Interviewer: How does a binder cover a patch of hydrophobic side chains while also satisfying the charged and polar groups around it? That is the problem at this largely helical site on an archaeal ERCC4 domain-containing protein.

The target sequence is MAKVIIDTRENKELVKELLKEEIEVETKQLDIADFIIQTKTLDGREQSVGIERKTMQDLLNSIIDKRLLNQAILLKQNFDVPLIIIEGDDNIYALRDFHPNSIRGIISTIAVDFQIPIIHTQSYRDTVKYIALIARRLEKPRSPLSLLPKRTPLTLKEKQICIIESLPGIGPTIARSLLKEFKTIKGIVNATEEELQEVEKIGKIKAKELKKIFEELYEH

The starting minibinder, 93 residues long, is HESLEEKVERFKKLKAEFQARYEEAKKLPKDERIAAYQKIVEEIDVLLDEIGAAIKAMTPDQKGLLYQALNLNFWFTNLQMKAAAWVEAALNQ

Designer: Every structure and outcome here is a model prediction, so experiments could tell a different story. Each mutant is built on the current lead, the best design so far, and compared with it.

Interviewer: What happens with arginine in place of Ala85, on the binder's third helix?

Designer: That swap is predicted to be strongly deleterious. Ala85 rests against the target's Asp113 and Phe114, and with arginine there is no reliable model of the complex. A salt bridge to Asp113 might look tempting, but the space probably suits a methyl group much better than a long, charged chain.

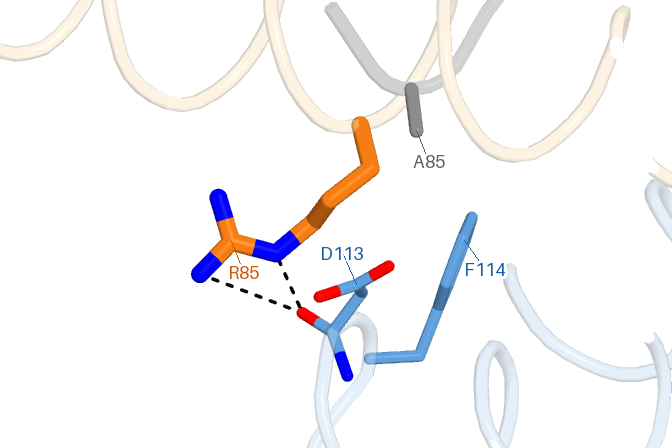
Arginine in place of Ala85 beside the target's Asp113 and Phe114, with the old side chain gray, the new one orange and target residues blue. The close-ups each come from a single predicted structure, whose polar contacts are dashed; only those that persist from model to model count as bonds in the text.

Interviewer: And glutamate in place of Asp45, on the second helix?

Designer: Predicted affinity is much lower. Asp45 makes both a salt bridge and a backbone hydrogen bond with the target's Lys66, while glutamate keeps only the salt bridge. The charge is the same, so the extra methylene probably spoils the hydrogen-bond geometry.

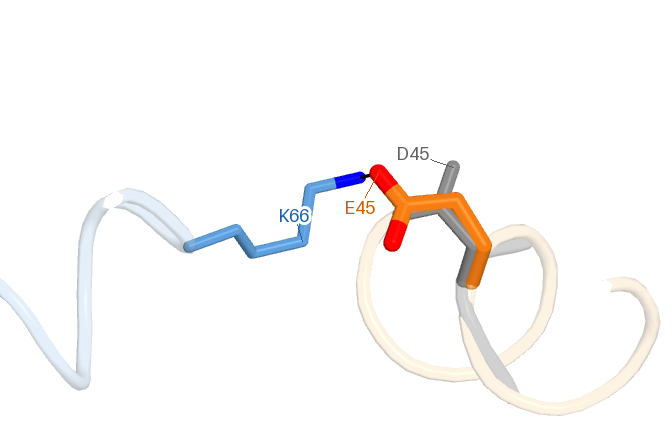
Glutamate in place of Asp45, with the target's Lys66.

Interviewer: What about arginine in place of the binder's Leu66, on the third helix?

Designer: It is computed to be highly favorable, and this mutant becomes the current lead. Neither side chain has a lasting contact with the target. Elsewhere, the binder's Asn71 gains a hydrogen bond to the backbone of target Asp97, while its Phe74 loses contact with target Ile103 and Ile106. These shifts do not readily explain so large a gain.

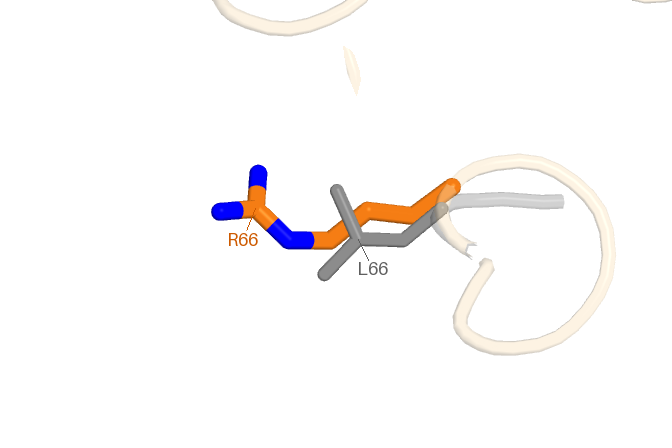
Arginine in place of Leu66, with no target residue near enough to show.

Interviewer: With Arg66 carried forward, how does histidine fare in place of Asn78?

Designer: It is expected to hurt. Asn78, midway along the third helix, touches the target's Gly105 and Ile106 and hydrogen-bonds to its Thr109. Histidine keeps all that and adds a bond to the Gly105 backbone. However, although the binder's Phe74 regains target Ile103, its Tyr67, Leu70 and Asn71 each lose a contact with the target loop from Asp97 to His99. The larger ring may nudge the helix away from that loop.

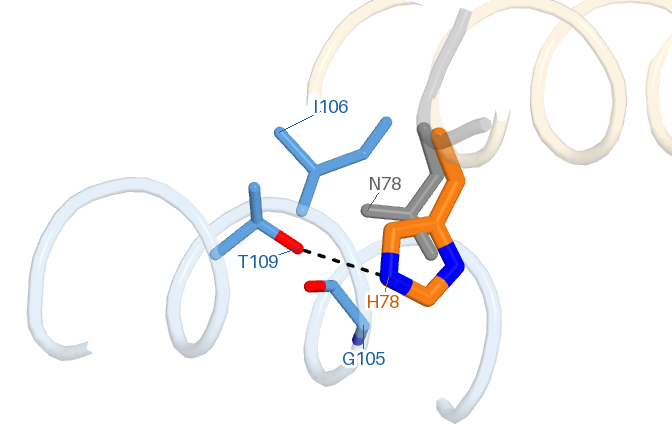
Histidine in place of Asn78, with the target's Gly105, Ile106 and Thr109.

Interviewer: What does threonine do in place of Ala85?

Designer: It is computed to be very unfavorable. Threonine still meets the target's Asp113 and Phe114, but the binder's Asn71 loses target Asp97 and Phe98, and its Asn78 loses target Gly105. Together with the arginine result, this suggests a close fit where even a small branched residue disturbs the seating of the helix.

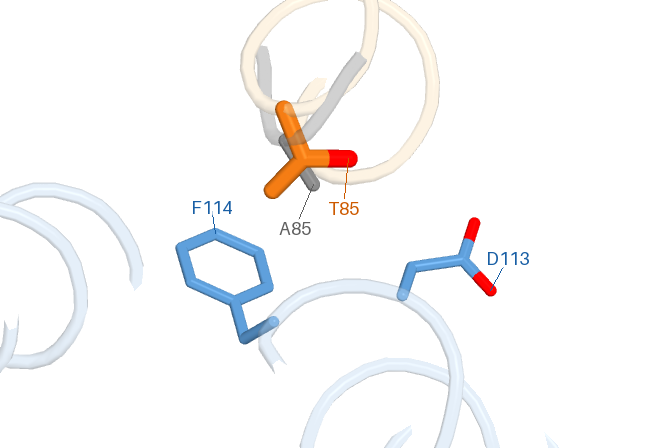
Threonine in place of Ala85, with the target's Asp113 and Phe114.

Interviewer: And alanine in place of Glu42, on the second helix?

Designer: That is predicted to be neutral, so the current lead stays. Neither residue engages the target consistently, which may be why removing the charge matters little.

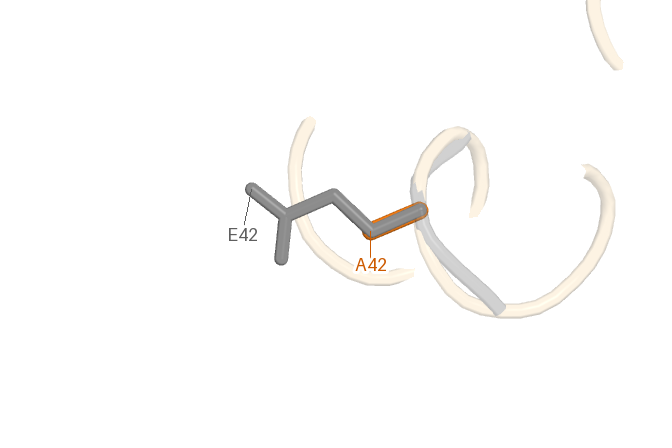
Alanine in place of Glu42, with no target residue close enough to draw.

Interviewer: How about tyrosine in place of Glu88, late in the third helix?

Designer: Predicted affinity is about the same, and the swap is not kept. Glu88 hydrogen-bonds to the target's Gln77. Tyrosine instead lies against target Lys76 and Gln77 and bonds to the Lys76 backbone, apparently an even trade.

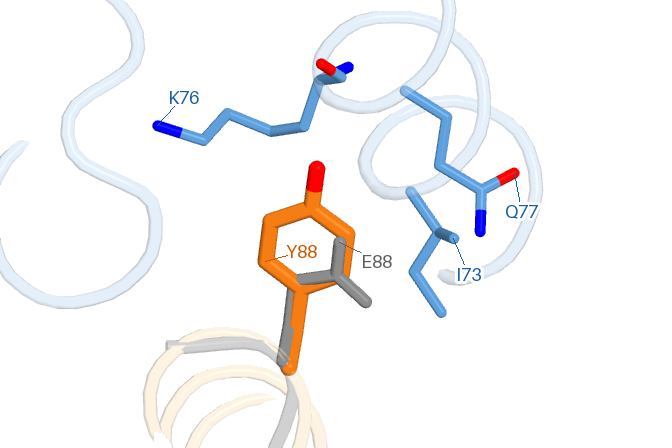
Tyrosine in place of Glu88, with the target's Ile73, Lys76 and Gln77.

Interviewer: Suppose a mutant combines glutamate in place of Asp49, leucine in place of Ala84 and serine in place of Glu88?

Designer: The combination is expected to hurt badly. Glu49, on the second helix, retains the salt bridge to target Lys66, and Leu84 touches target Leu69 as alanine does. Serine gives up the bond to target Gln77, while the binder's Met81 loses target Leu68 and its Asn71 loses target Asp97. Crowding by leucine is plausible, but the three effects cannot be separated.

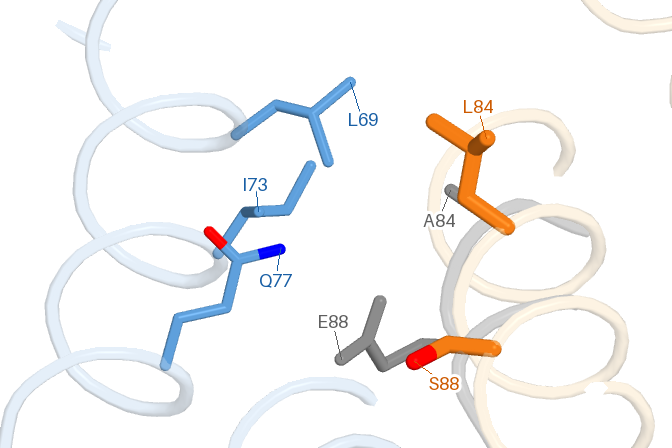
Leucine in place of Ala84 and serine in place of Glu88, with the target's Leu69, Ile73 and Gln77.

Interviewer: What of alanine in place of Glu42, phenylalanine in place of Asn73 and leucine in place of Glu88?

Designer: Together they are predicted to be beneficial, and all three join Arg66 in the current lead. On the third helix, Asn73 only grazes the target's Ile63 and Ile64, whereas phenylalanine settles against both. Leu88 exchanges a hydrogen bond for packing against target Lys76 and Gln77. The binder's Phe74 also picks up target Ile64, Ile103 and Ile106, although its Asn71 and Asn78 each lose a contact. Burying more hydrophobic surface is a likely reason for the gain. Ala42 still has no regular partner and is predicted to be neutral alone, but neither of the other swaps appears by itself.

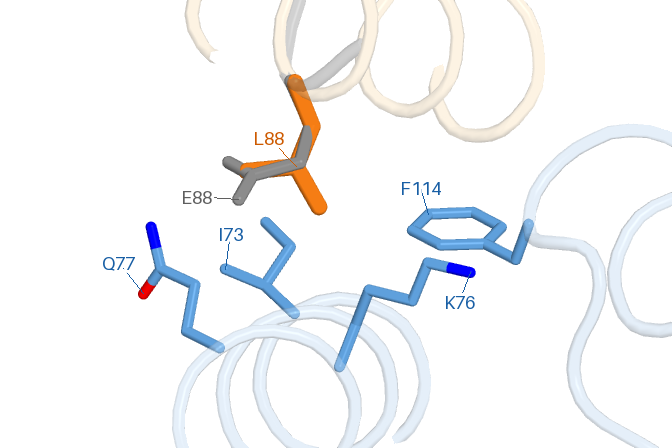
Leucine in place of Glu88, with the target's Ile73, Lys76, Gln77 and Phe114.

Interviewer: And tyrosine in place of Asp49, asparagine in place of Phe74 and serine in place of Asn78?

Designer: That mutant is computed to be severely unfavorable, and its placement on the target is uncertain. In the current lead, Phe74 nestles among the target's Leu60, Ile63, Ile64, Phe98, Ser102, Ile103 and Ile106, a mostly greasy pocket that a small amide would fill poorly. The swaps also remove the charge that pairs Asp49 with target Lys66 and shorten the side chain that reaches target Thr109, so any of them could contribute.

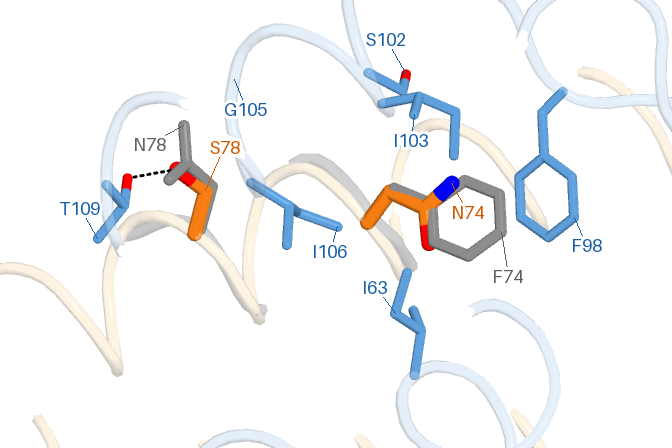
Asparagine in place of Phe74 and serine in place of Asn78, with target residues including Ile63, Phe98, Ile106 and Thr109.

Interviewer: On the third helix, what about isoleucine in place of Gln80, tryptophan in place of Met81 and arginine in place of Lys82?

Designer: Predicted affinity is far lower. Met81 fits against the target's Leu68, Leu69 and Phe114, and tryptophan reaches those plus Ala72, Thr109 and Ile110. Arg82 keeps lysine's contact with target Thr109, but Ile80 retains little of glutamine's contact with target Leu69. The binder's Thr77 and Asn78 both lose target Ile106, and its Leu88 shifts from target Lys76 to Ile73. The bulky indole may prop the helices apart despite touching more residues, though it cannot be blamed alone.

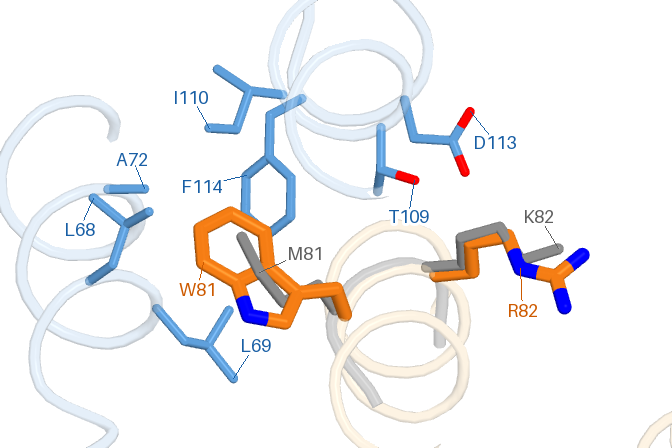
Tryptophan in place of Met81 and arginine in place of Lys82, with target residues including Leu68, Leu69, Thr109 and Phe114.

Interviewer: How about glutamine in place of Asn71, threonine in place of Phe73 and leucine in place of Asn78?

Designer: This set is predicted to be highly deleterious. No dependable bound structure emerges, so only the old contacts offer clues. Asn71 hydrogen-bonds to the target's Ser102 and His99 backbone, which a longer amide might overshoot. Threonine offers target Ile63 and Ile64 less surface than phenylalanine, and a leucine side chain cannot hydrogen-bond to target Thr109.

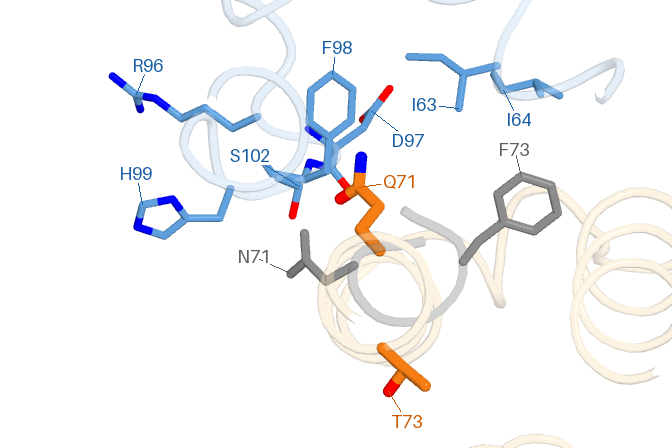
Glutamine in place of Asn71 and threonine in place of Phe73, overlaid on the current lead's pose, with target residues including Ile63, Ile64, His99 and Ser102.

Interviewer: What does aspartate in place of Asn78 do on its own?

Designer: It is computed to be neutral, and asparagine stays. Aspartate has nearly the same shape and preserves both the contact with target Ile106 and the hydrogen bond to target Thr109. Given the histidine result, size and an accepting oxygen seem to count for more than charge here.

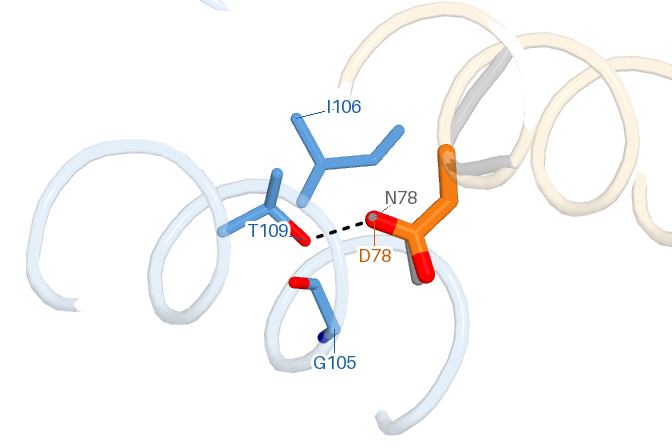
Aspartate in place of Asn78, with the target's Gly105, Ile106 and Thr109.

Interviewer: And glutamate in place of Leu48, with glutamine in place of both Asn78 and Met81?

Designer: Predicted affinity is lower. Glu48, on the second helix, leans on target Lys66 as leucine does. Gln78 still bonds to target Thr109 but trades Ile106 for Gly105, and the binder's Phe73 gains target Lys66. Gln81 touches target Thr109 and Phe114 but loses Leu68 and Leu69. A polar amide probably suits those leucines less well than methionine, though the other swaps may share the cost.

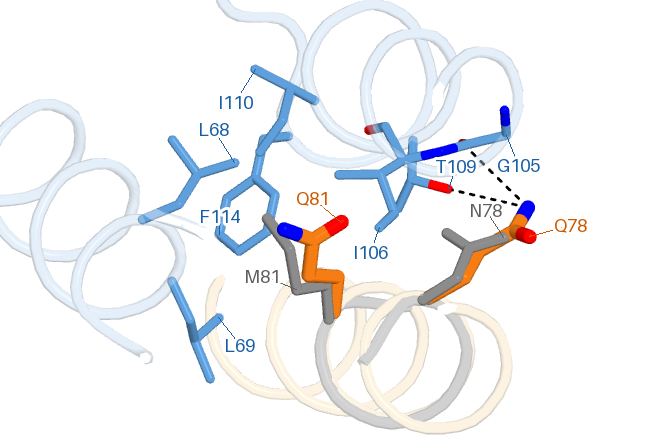
Glutamine in place of both Met81 and Asn78, with target residues including Leu68, Leu69, Gly105, Thr109 and Phe114.

Interviewer: What happens with alanine in place of Glu9, glutamate in place of Asp31 and lysine in place of Pro60?

Designer: They are expected to make little difference and are not carried forward. They sit on the first helix, the second helix and a loop, respectively, with no persistent target contact before or after.

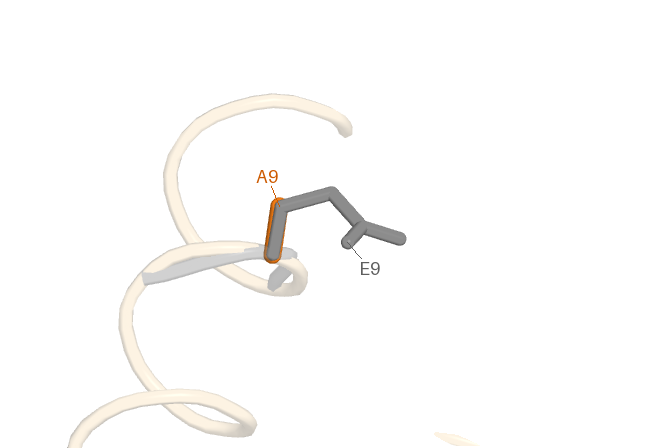
Alanine in place of Glu9, with no target residue within drawing range.

Interviewer: And alanine in place of Leu4, isoleucine in place of Val41 and aspartate in place of Asn78?

Designer: That mutant is predicted to be neutral, leaving the current lead unchanged. Positions 4 and 41, on the first and second helices, form no stable target contacts in either version. Asp78 again matches asparagine's interactions with target Ile106 and Thr109.

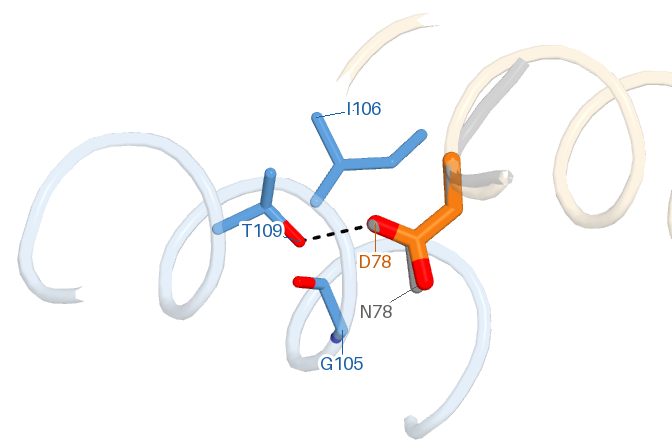
Aspartate in place of Asn78 in the triple mutant, with the target's Gly105, Ile106 and Thr109.

Interviewer: Which design ranks best overall?

Designer: The one with arginine in place of Leu66, alanine in place of Glu42, phenylalanine in place of Asn73 and leucine in place of Glu88. Its predicted affinity is much higher than the starting design's, and its interface is modelled with confidence.

Its sequence is HESLEEKVERFKKLKAEFQARYEEAKKLPKDERIAAYQKIVAEIDVLLDEIGAAIKAMTPDQKGLRYQALNLFFWFTNLQMKAAAWVLAALNQ

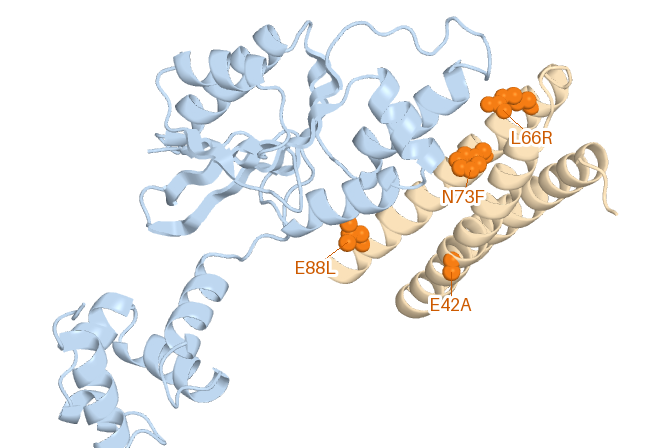
The whole final complex, with the target pale blue, the binder pale orange and side chains that differ from the start as orange spheres.

Interviewer: So what does this target want from a binder?

Designer: The predictions favor a closely seated third helix with a hydrophobic center: Phe74 in the pocket around target Phe98 and Ile106, and flexible Met81 against target Leu68, Leu69 and Phe114. Phe73 and Leu88 extend that surface and are expected to help as part of one combination. Arg66 is strongly favored too, for reasons the contacts leave open.

Around that center, the predictions favor short polar side chains: Asn71 for target His99 and Ser102, asparagine or aspartate at 78 for target Thr109, and Asp45, alongside Asp49, for target Lys66. They argue against lengthening Asp45, enlarging Asn78 or going beyond alanine at 85. Less certainly, since those swaps come in groups, they also disfavor polar residues at 74 or 81 and extra bulk at 81 or 84.